Student: The target is a 4'-phosphopantetheinyl transferase family protein from Lactiplantibacillus: MTVKVRWQRVAAQSPRQLKRVQHQTGCQLLTTLAQTEVAYHRLGQPYLPRYPQLGVSVSHSATLVVVVLADQAVGVDVEHQRSVDWTRYRRAFTAVEWAYLVQQADDQRADLAWRLWTAKEAVLKLQGRGLTRSPRRVQVTLPELTWAVDGQRRYQLSRLELPGHYVGTLAREV

The starting design is a 69-residue minibinder: MKLIARIRYREDGENYAFELRERGGKYEYIIYDADDPDNIIEGPKSAANAWWDRQSALDGEVLDLEFFD

Modelled complex:
């Protein structure tokens, strides 16, 4: 797969302004990268109507905005790594994934959980499903996190190289 | 109306709930005060923007995630 990844940091004086800047920056980066018309599906997934074989995706978290352009359908998700109570996310994980998570040491558990979360979200973004499908339905293979499945559909996963304190996953359907 | 997902989260000292719903084949979202559910903060709105408001809920302190599929 040929893929181009672009990212930009953003700043704002308030949480509401940050949301606007993230969105505006994502649209600007996508337009610059794609150099063709960008359209949006009913759940906000971007696509290229003149080149339907190409894939685009956008994601943002905190002060980072990431866009991708690929020679096939693609999904991306990024998250600022932060301390969370993962038991509150339990419903997003399969029993196998959860059992593996709780066996990890605390610092490794947090990194793994963010990698699992971004993998599931990247797949759902690729599908154009977003929150309309539970992340639990996307099963990530462990311990490598290189593959995911959703029913009969299979996805290859890649970890993005991002600025510190960010985790990102790229998904493509195989 | 079908409830699809709910995120309860805390932001700026307040508790909120984000809900994604389906009505007549269309998706909509709503945000309300989790401690006073009749107090609607935003919506119902077309889910075309739900991607951005969902991430905003996830950027808060997540209190609970529910998926109803």
């Amino acid at each position: 797969m040929t893929v181009k990844v672009r990212w930009q940091r953003v700043a704002a004086q308030s949480p509401r302004q940050l949301k606007r800047v993230q969105h505006q920056t994502g649209c600007q980066l996508l337009t610059t990268l794609a150099q063709t018309e960008v359209a949006y599906h009913r759940l906000g997934q971007p696509y290229l109507p003149r080149y339907p074989q190409l894939g685009v995706s956008v994601s943002h978290s905190a002060t980072l905005v990431v866009v991708v352009l690929a020679d096939q359908a693609v999904g991306v998700d990024v998250e600022h790594q932060r301390s969370v109570d993962w038991t509150r996310y339990r419903r997003a994980f399969t029993a196998v994934e959860w059992a593996y998570l709780v066996q990890q040491a605390d610092d490794q558990r947090a990194d793994l959980a963010w990698r699992l979360w971004t993998a599931k979200e990247a797949v759902l973004k690729l599908q154009g499903r977003g929150l309309t499908r539970s992340p639990r339905r996307v099963q990530v293979t462990l311990p490598e996190l290189t593959w995911a499945v959703d029913g009969q559909r299979r996805y290859q996963l890649s970890r993005l190289e991002l600025p510190g304190h960010y985790v990102g996953t790229l998904a493509r359907e195989v | 109306m079908k409830l699809i997902a709910r995120i309860r989260y805390r932001e700026d000292g307040e508790n909120y709930a984000f809900e994604l719903r389906e009505r007549g084949g269309k998706y909509e979202y709503i945000i309300y005060d989790a401690d006073d559910p009749d107090n609607i903060i935003e919506g119902p709105k077309s889910a075309a923007n739900a991607w951005w408001d969902r991430q905003s809920a996830l950027d808060g302190e997540v209190l609970d995630l529910e998926f109803f599929d």

How does it sit on the target?

Tutor: Every structure and effect here is predicted, with no binding measurements involved. The binder's first three strands lie against target loops: A5, F18 and L20 meet the target's L131, while I4 and Y27 meet its T132. On the binder's helix, W52 and Q55 rest against target H60, R54 pairs with target E121, and L58 touches target W117. The fourth strand runs along the target's R88, Y89 and R91, and the tail reaches its R137.

Student: Is the W51->Q variant predicted to bind the target worse?

Tutor: No, better. The helix tryptophan leans on target K125, whereas glutamine only grazes the target's G44, H60 and L131. Elsewhere, binder D53 gains a salt bridge to target K19, and binder F67 settles against target R91. Removing the bulky ring may let the binder seat more comfortably. This design becomes the baseline.

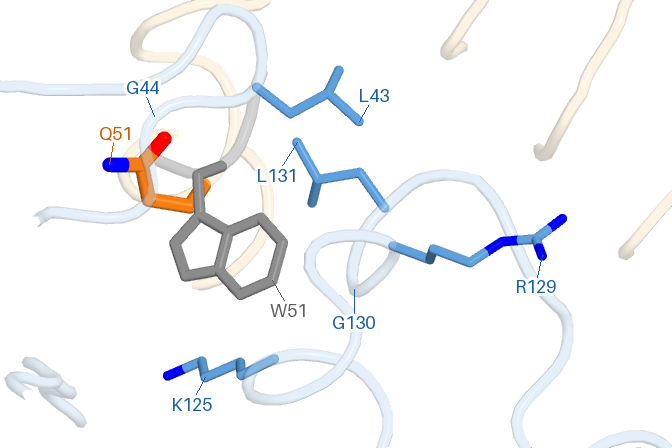
W51->Q, with the old side chain gray, the new one orange, and target residues including G44, K125 and L131 blue. Dashes in these pictures mark polar contacts in a single prediction; only those that persist from model to model count as bonds in the text.

Student: Up, down, or flat: how does Q55->E affect predicted binding?

Tutor: Down. In the baseline, this helix glutamine lies against target H60 and S61 and hydrogen-bonds to target E79. Glutamate bonds to H60 instead, and binder contacts with the target's P15, R16 and Q22 disappear. An acid probably makes a poor neighbor for E79, so Q55 stays.

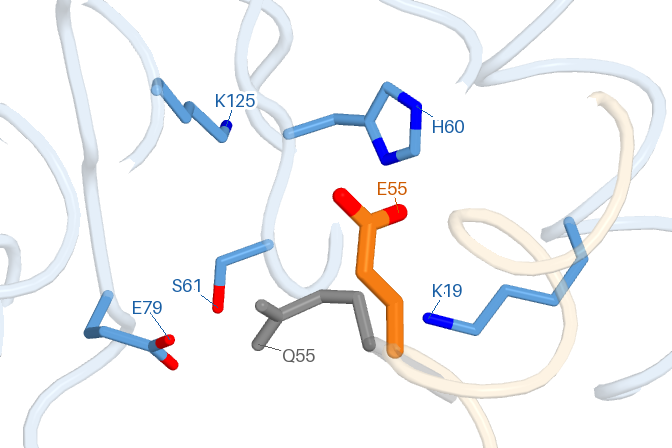
Q55->E beside target H60, S61 and E79.

Student: Does D69->Q enhance predicted binding?

Tutor: No, it is essentially unaltered. The terminal aspartate makes a salt bridge with target R137 and a hydrogen bond to the backbone of target S134, while glutamine merely brushes target T132 and R137. Perhaps bonds at a mobile chain end are worth little. The baseline keeps D69.

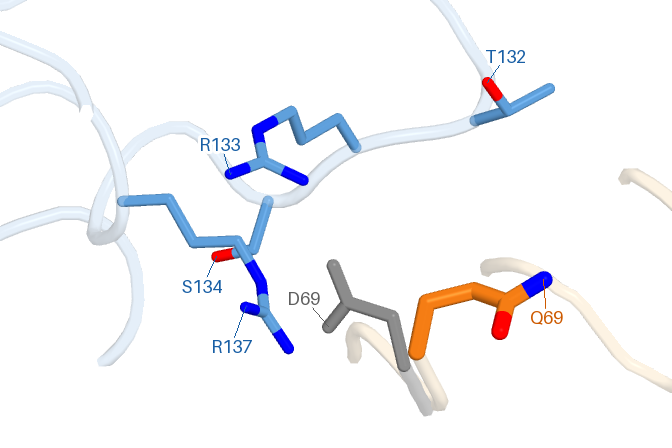
D69->Q near target T132, S134 and R137.

Student: Is D64->Y a predicted upgrade?

Tutor: No, a downgrade. On the fourth strand, aspartate's salt bridge with target R91 becomes a hydrogen bond from tyrosine, and binder L65 loses its backbone bond to the same arginine. A negative charge seems to suit this basic patch better, and D64 stays.

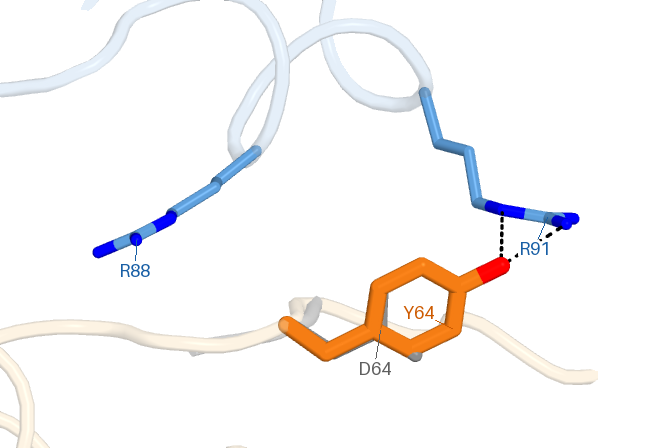
D64->Y with target R88 and R91.

Student: Is L65->E expected to bind worse?

Tutor: Yes, far worse. This fourth-strand leucine nestles against the target's Y89 and W117. With glutamate, the binder cannot be placed reliably, so there are no new contacts to interpret. The likely cost is burying a charge against aromatic rings. L65 stays.

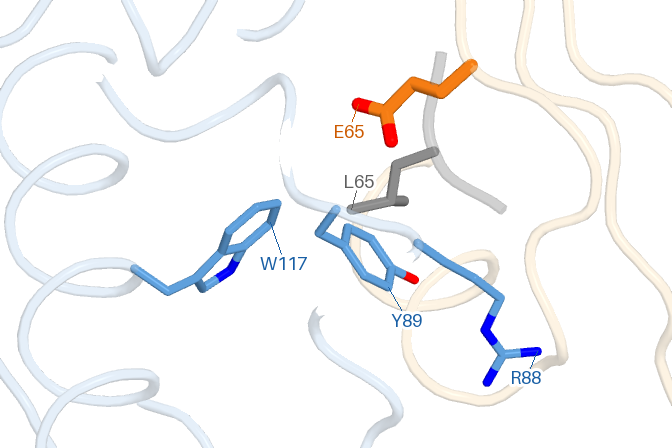
L65->E with target R88, Y89 and W117.

Student: Does A5->Q send predicted binding up or down, or leave it flat?

Tutor: Up. In the baseline, this first-strand alanine has no lasting contact with the target. Glutamine is long enough to hydrogen-bond to the backbone of target L131, and binder Q51 gains a bond to the backbone of target G44. These apparently outweigh a lost salt bridge between binder E42 and target R16. The baseline is now A5->Q/W51->Q.

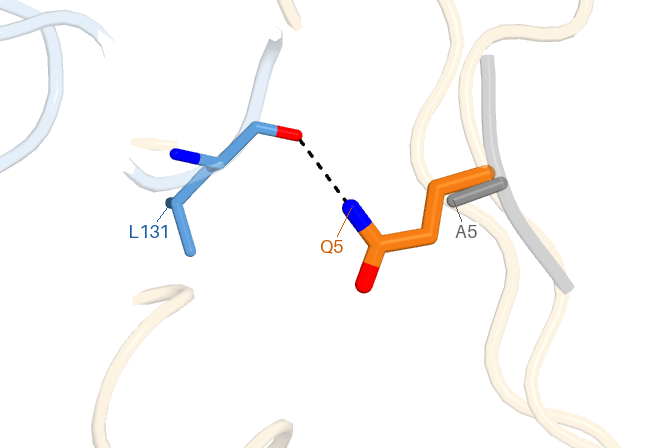
A5->Q next to target L131.

Student: Is Q55->S expected to enhance binding?

Tutor: No, it is expected to reduce it. Serine still touches target H60 but drops the bond to target E79, presumably for lack of reach. Binder Q51 trades its bond with target G44 for contact with target L131, and a new bond from binder W52 to target H23 does not compensate. The baseline stands.

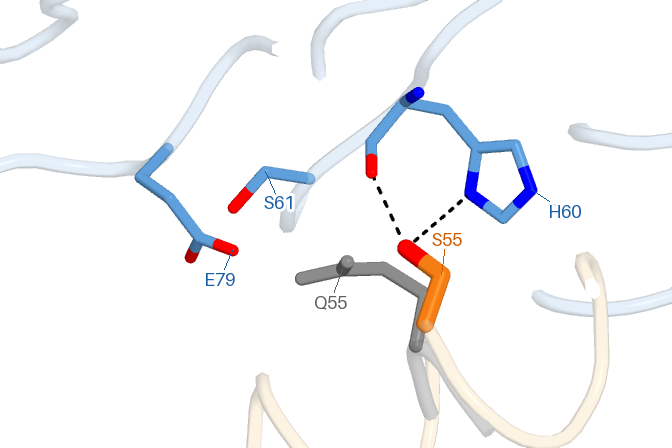
Q55->S among target H60, S61 and E79.

Student: Do the predictions make A50->L an upgrade?

Tutor: No, a large downgrade. This helix alanine only skims target L131, and the leucine design has no dependable bound arrangement. A light contact need not mean spare room: leucine may crowd the interface or the binder's own fold. A50 stays.

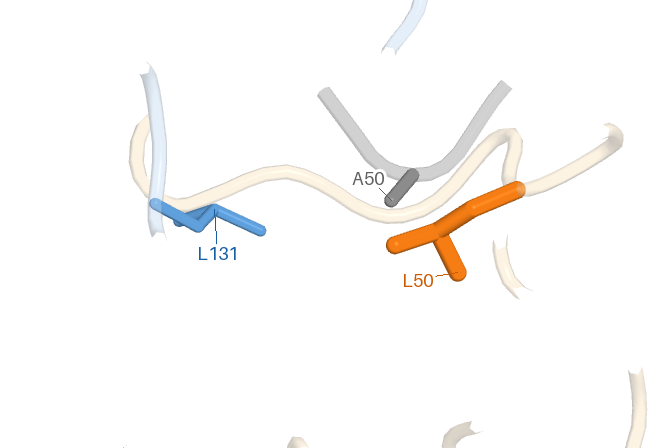
A50->L beside target L131.

Student: Is the Q55->T variant modelled to bind worse?

Tutor: Yes, much worse. Threonine keeps neither of glutamine's contacts, with target H60 and E79. Binder Q51 also loses its bond to target G44, and binder D59 no longer rests on target S61. Threonine branches close to the backbone, which helices tolerate poorly, and that may be why it fares worse than serine. It is not kept.

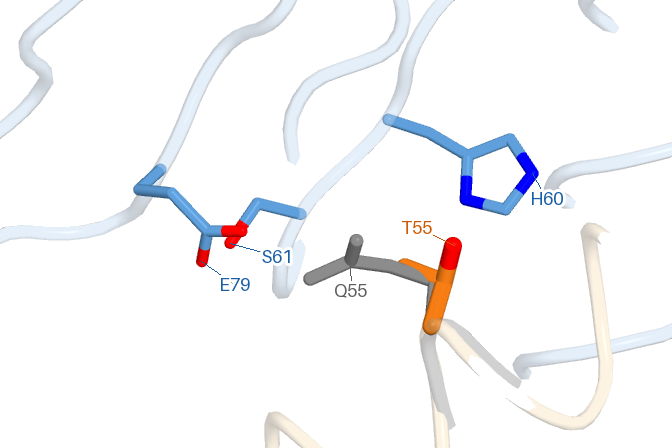
Q55->T with target H60, S61 and E79.

Student: Up, down, or flat for computed binding with Q55->N?

Tutor: Down. Asparagine keeps the amide but is a carbon shorter, makes no bond to target E79, and only grazes target H60 and K125. The bond from binder Q51 to target G44 goes, and target K19 switches its salt bridge from binder D53 to E11. Length seems to matter along with chemistry, so glutamine remains.

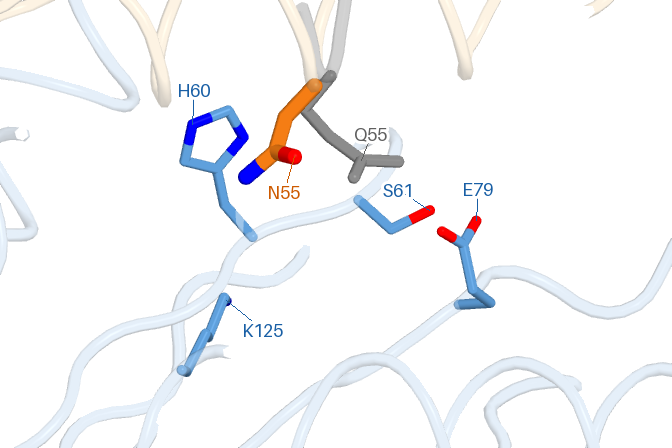
Q55->N near target H60, E79 and K125.

Student: Does Q55->R enhance modelled binding?

Tutor: No, it reduces it sharply. Arginine stays against target H60, bonds to its backbone and forms a salt bridge with target E79. But it also brings positive charge near target R82, while binder Q51, W52 and D59 lose interactions with target G44, V58 and S61, respectively. Repulsion and bulk plausibly cost more than the bridge returns. The baseline is unchanged.

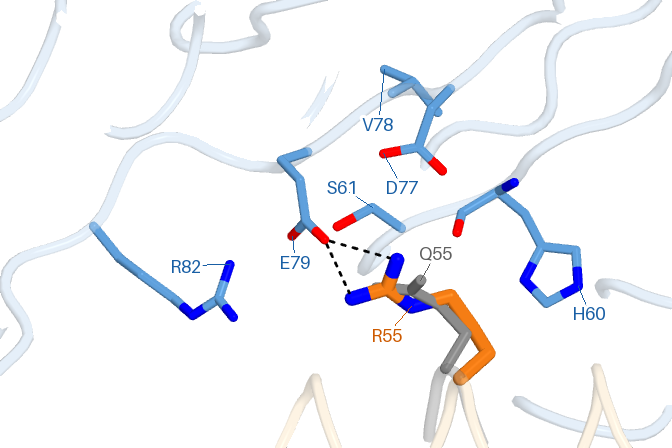
Q55->R among target H60, E79 and R82.

Student: Is D59->L an expected upgrade?

Tutor: No, a severe downgrade. This helix aspartate sits near the like-charged target E79, but it hydrogen-bonds to target S61 and the backbone of target A62. Leucine's side chain can make neither bond, and no trustworthy placement emerges. Those bonds seem worth the nearby charge, so D59 stays.

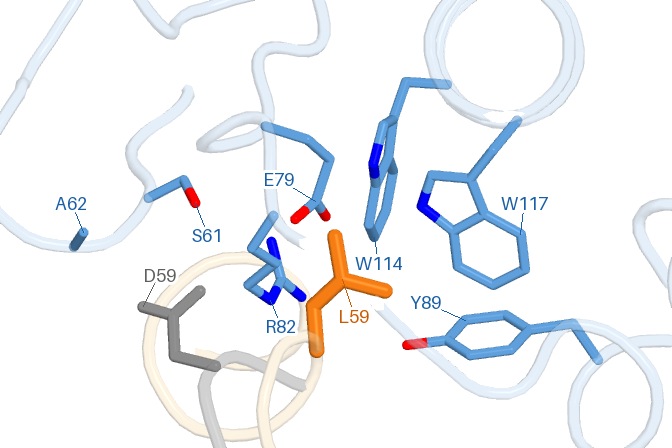
D59->L laid onto the earlier design's pose, with target S61, A62 and E79.

Student: Is L65->A predicted to bind worse?

Tutor: Yes, worse. Alanine gives up leucine's packing against target Y89 and W117, and its backbone bonds to that of target R88 rather than to R91. Binder F67 now touches W117 and binder Q55 touches target S61, but binder Q51 loses its bond to target G44. Together with the glutamate result, this suggests a need for hydrophobic bulk. Leucine stays.

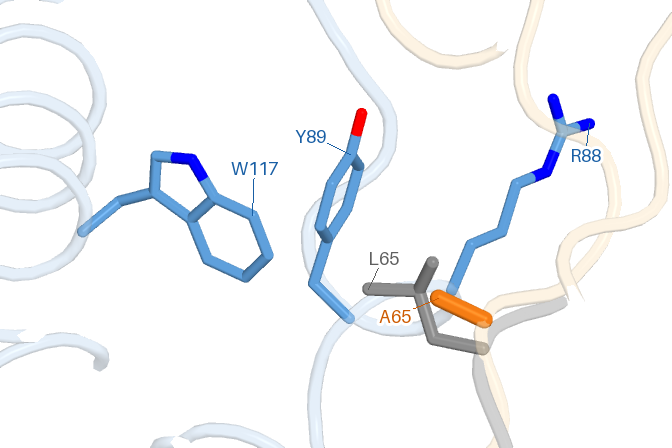
L65->A beside target R88, Y89 and W117.

Student: Up, down, or flat: what is predicted for R54->M?

Tutor: Down, a long way. Methionine preserves this helix position's contact with target L131 but cannot form the salt bridge to target E121. Binder Q5 also loses its bond to the L131 backbone. Arginine's charged tip appears to be the important part, and R54 is retained.

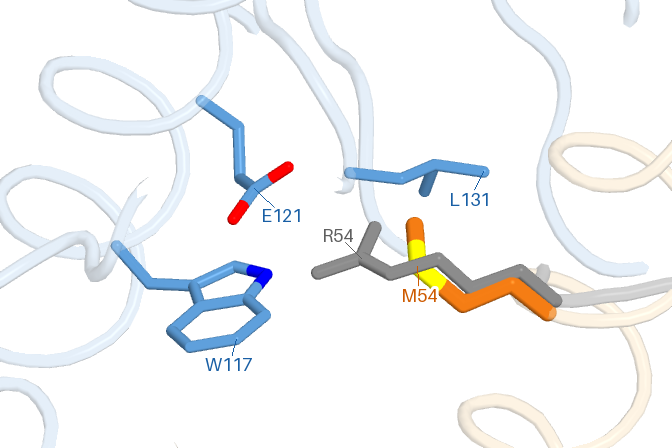
R54->M with target W117, E121 and L131.

Student: Does L20->I enhance computed binding?

Tutor: Yes, it enhances it. Both side chains press on target L131 from the second strand. With isoleucine, binder A50 closes in on L131 while binder R54 loses that contact. The different branching may improve the fit, though the contacts alone do not explain the gain. The mutation joins the baseline.

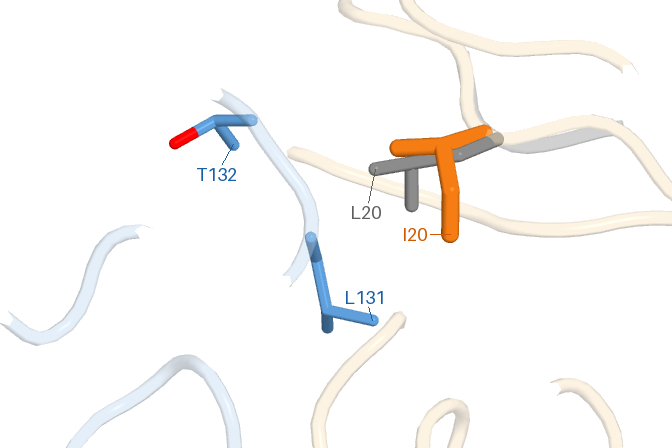
L20->I near target L131 and T132.

Student: Is L63->Q a modelled upgrade?

Tutor: No, a downgrade. Either residue at this fourth-strand position hardly reaches target R88, and binder F67 loses contact with target R91. The local contacts offer little explanation; leucine might help hold the strand in shape. L63 stays.

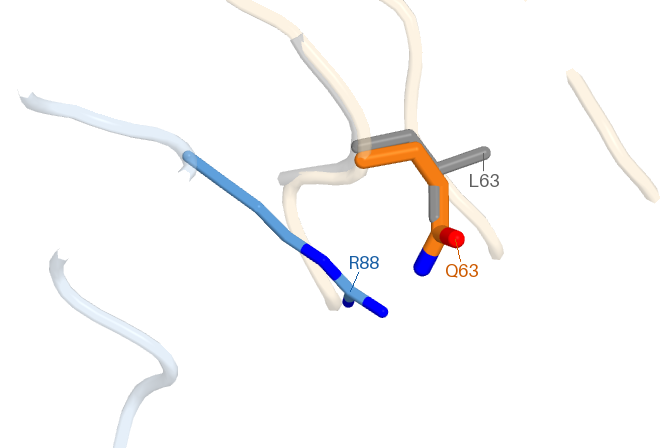
L63->Q next to target R88.

Student: Which design is best overall?

Tutor: A5->Q/L20->I/W51->Q, which is predicted to bind far better than the start and has a confidently modelled interface: MKLIQRIRYREDGENYAFEIRERGGKYEYIIYDADDPDNIIEGPKSAANAQWDRQSALDGEVLDLEFFD

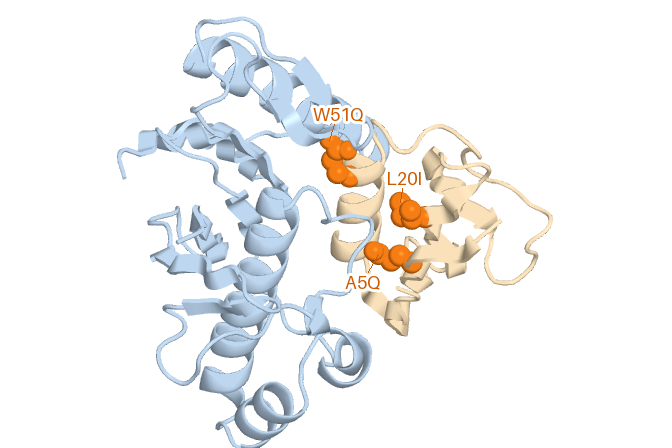
The final complex, with the target pale blue, the binder pale orange, and the side chains changed by A5->Q/L20->I/W51->Q as orange spheres.

Student: So what does this target want from a binder?

Tutor: The predictions favor a close fit around the target's L131, with isoleucine at binder position 20 and a small alanine at 50. They favor glutamines at 5 and 51, which can reach the target backbone at L131 and G44.

On the binder's helix, they favor arginine at 54 for target E121, aspartate at 59 for target S61 and A62, and glutamine at 55 for target H60 and E79, where every shorter or charged replacement tried does worse. On the fourth strand, they favor leucine at 65 against target Y89 and W117, aspartate at 64 facing target R91, and leucine at 63 despite its slight contact. The charge at binder position 69 appears dispensable.

They disfavor extra bulk at 50, tryptophan at 51, a charged or small residue at 65, and nonpolar replacements at 54 and 59.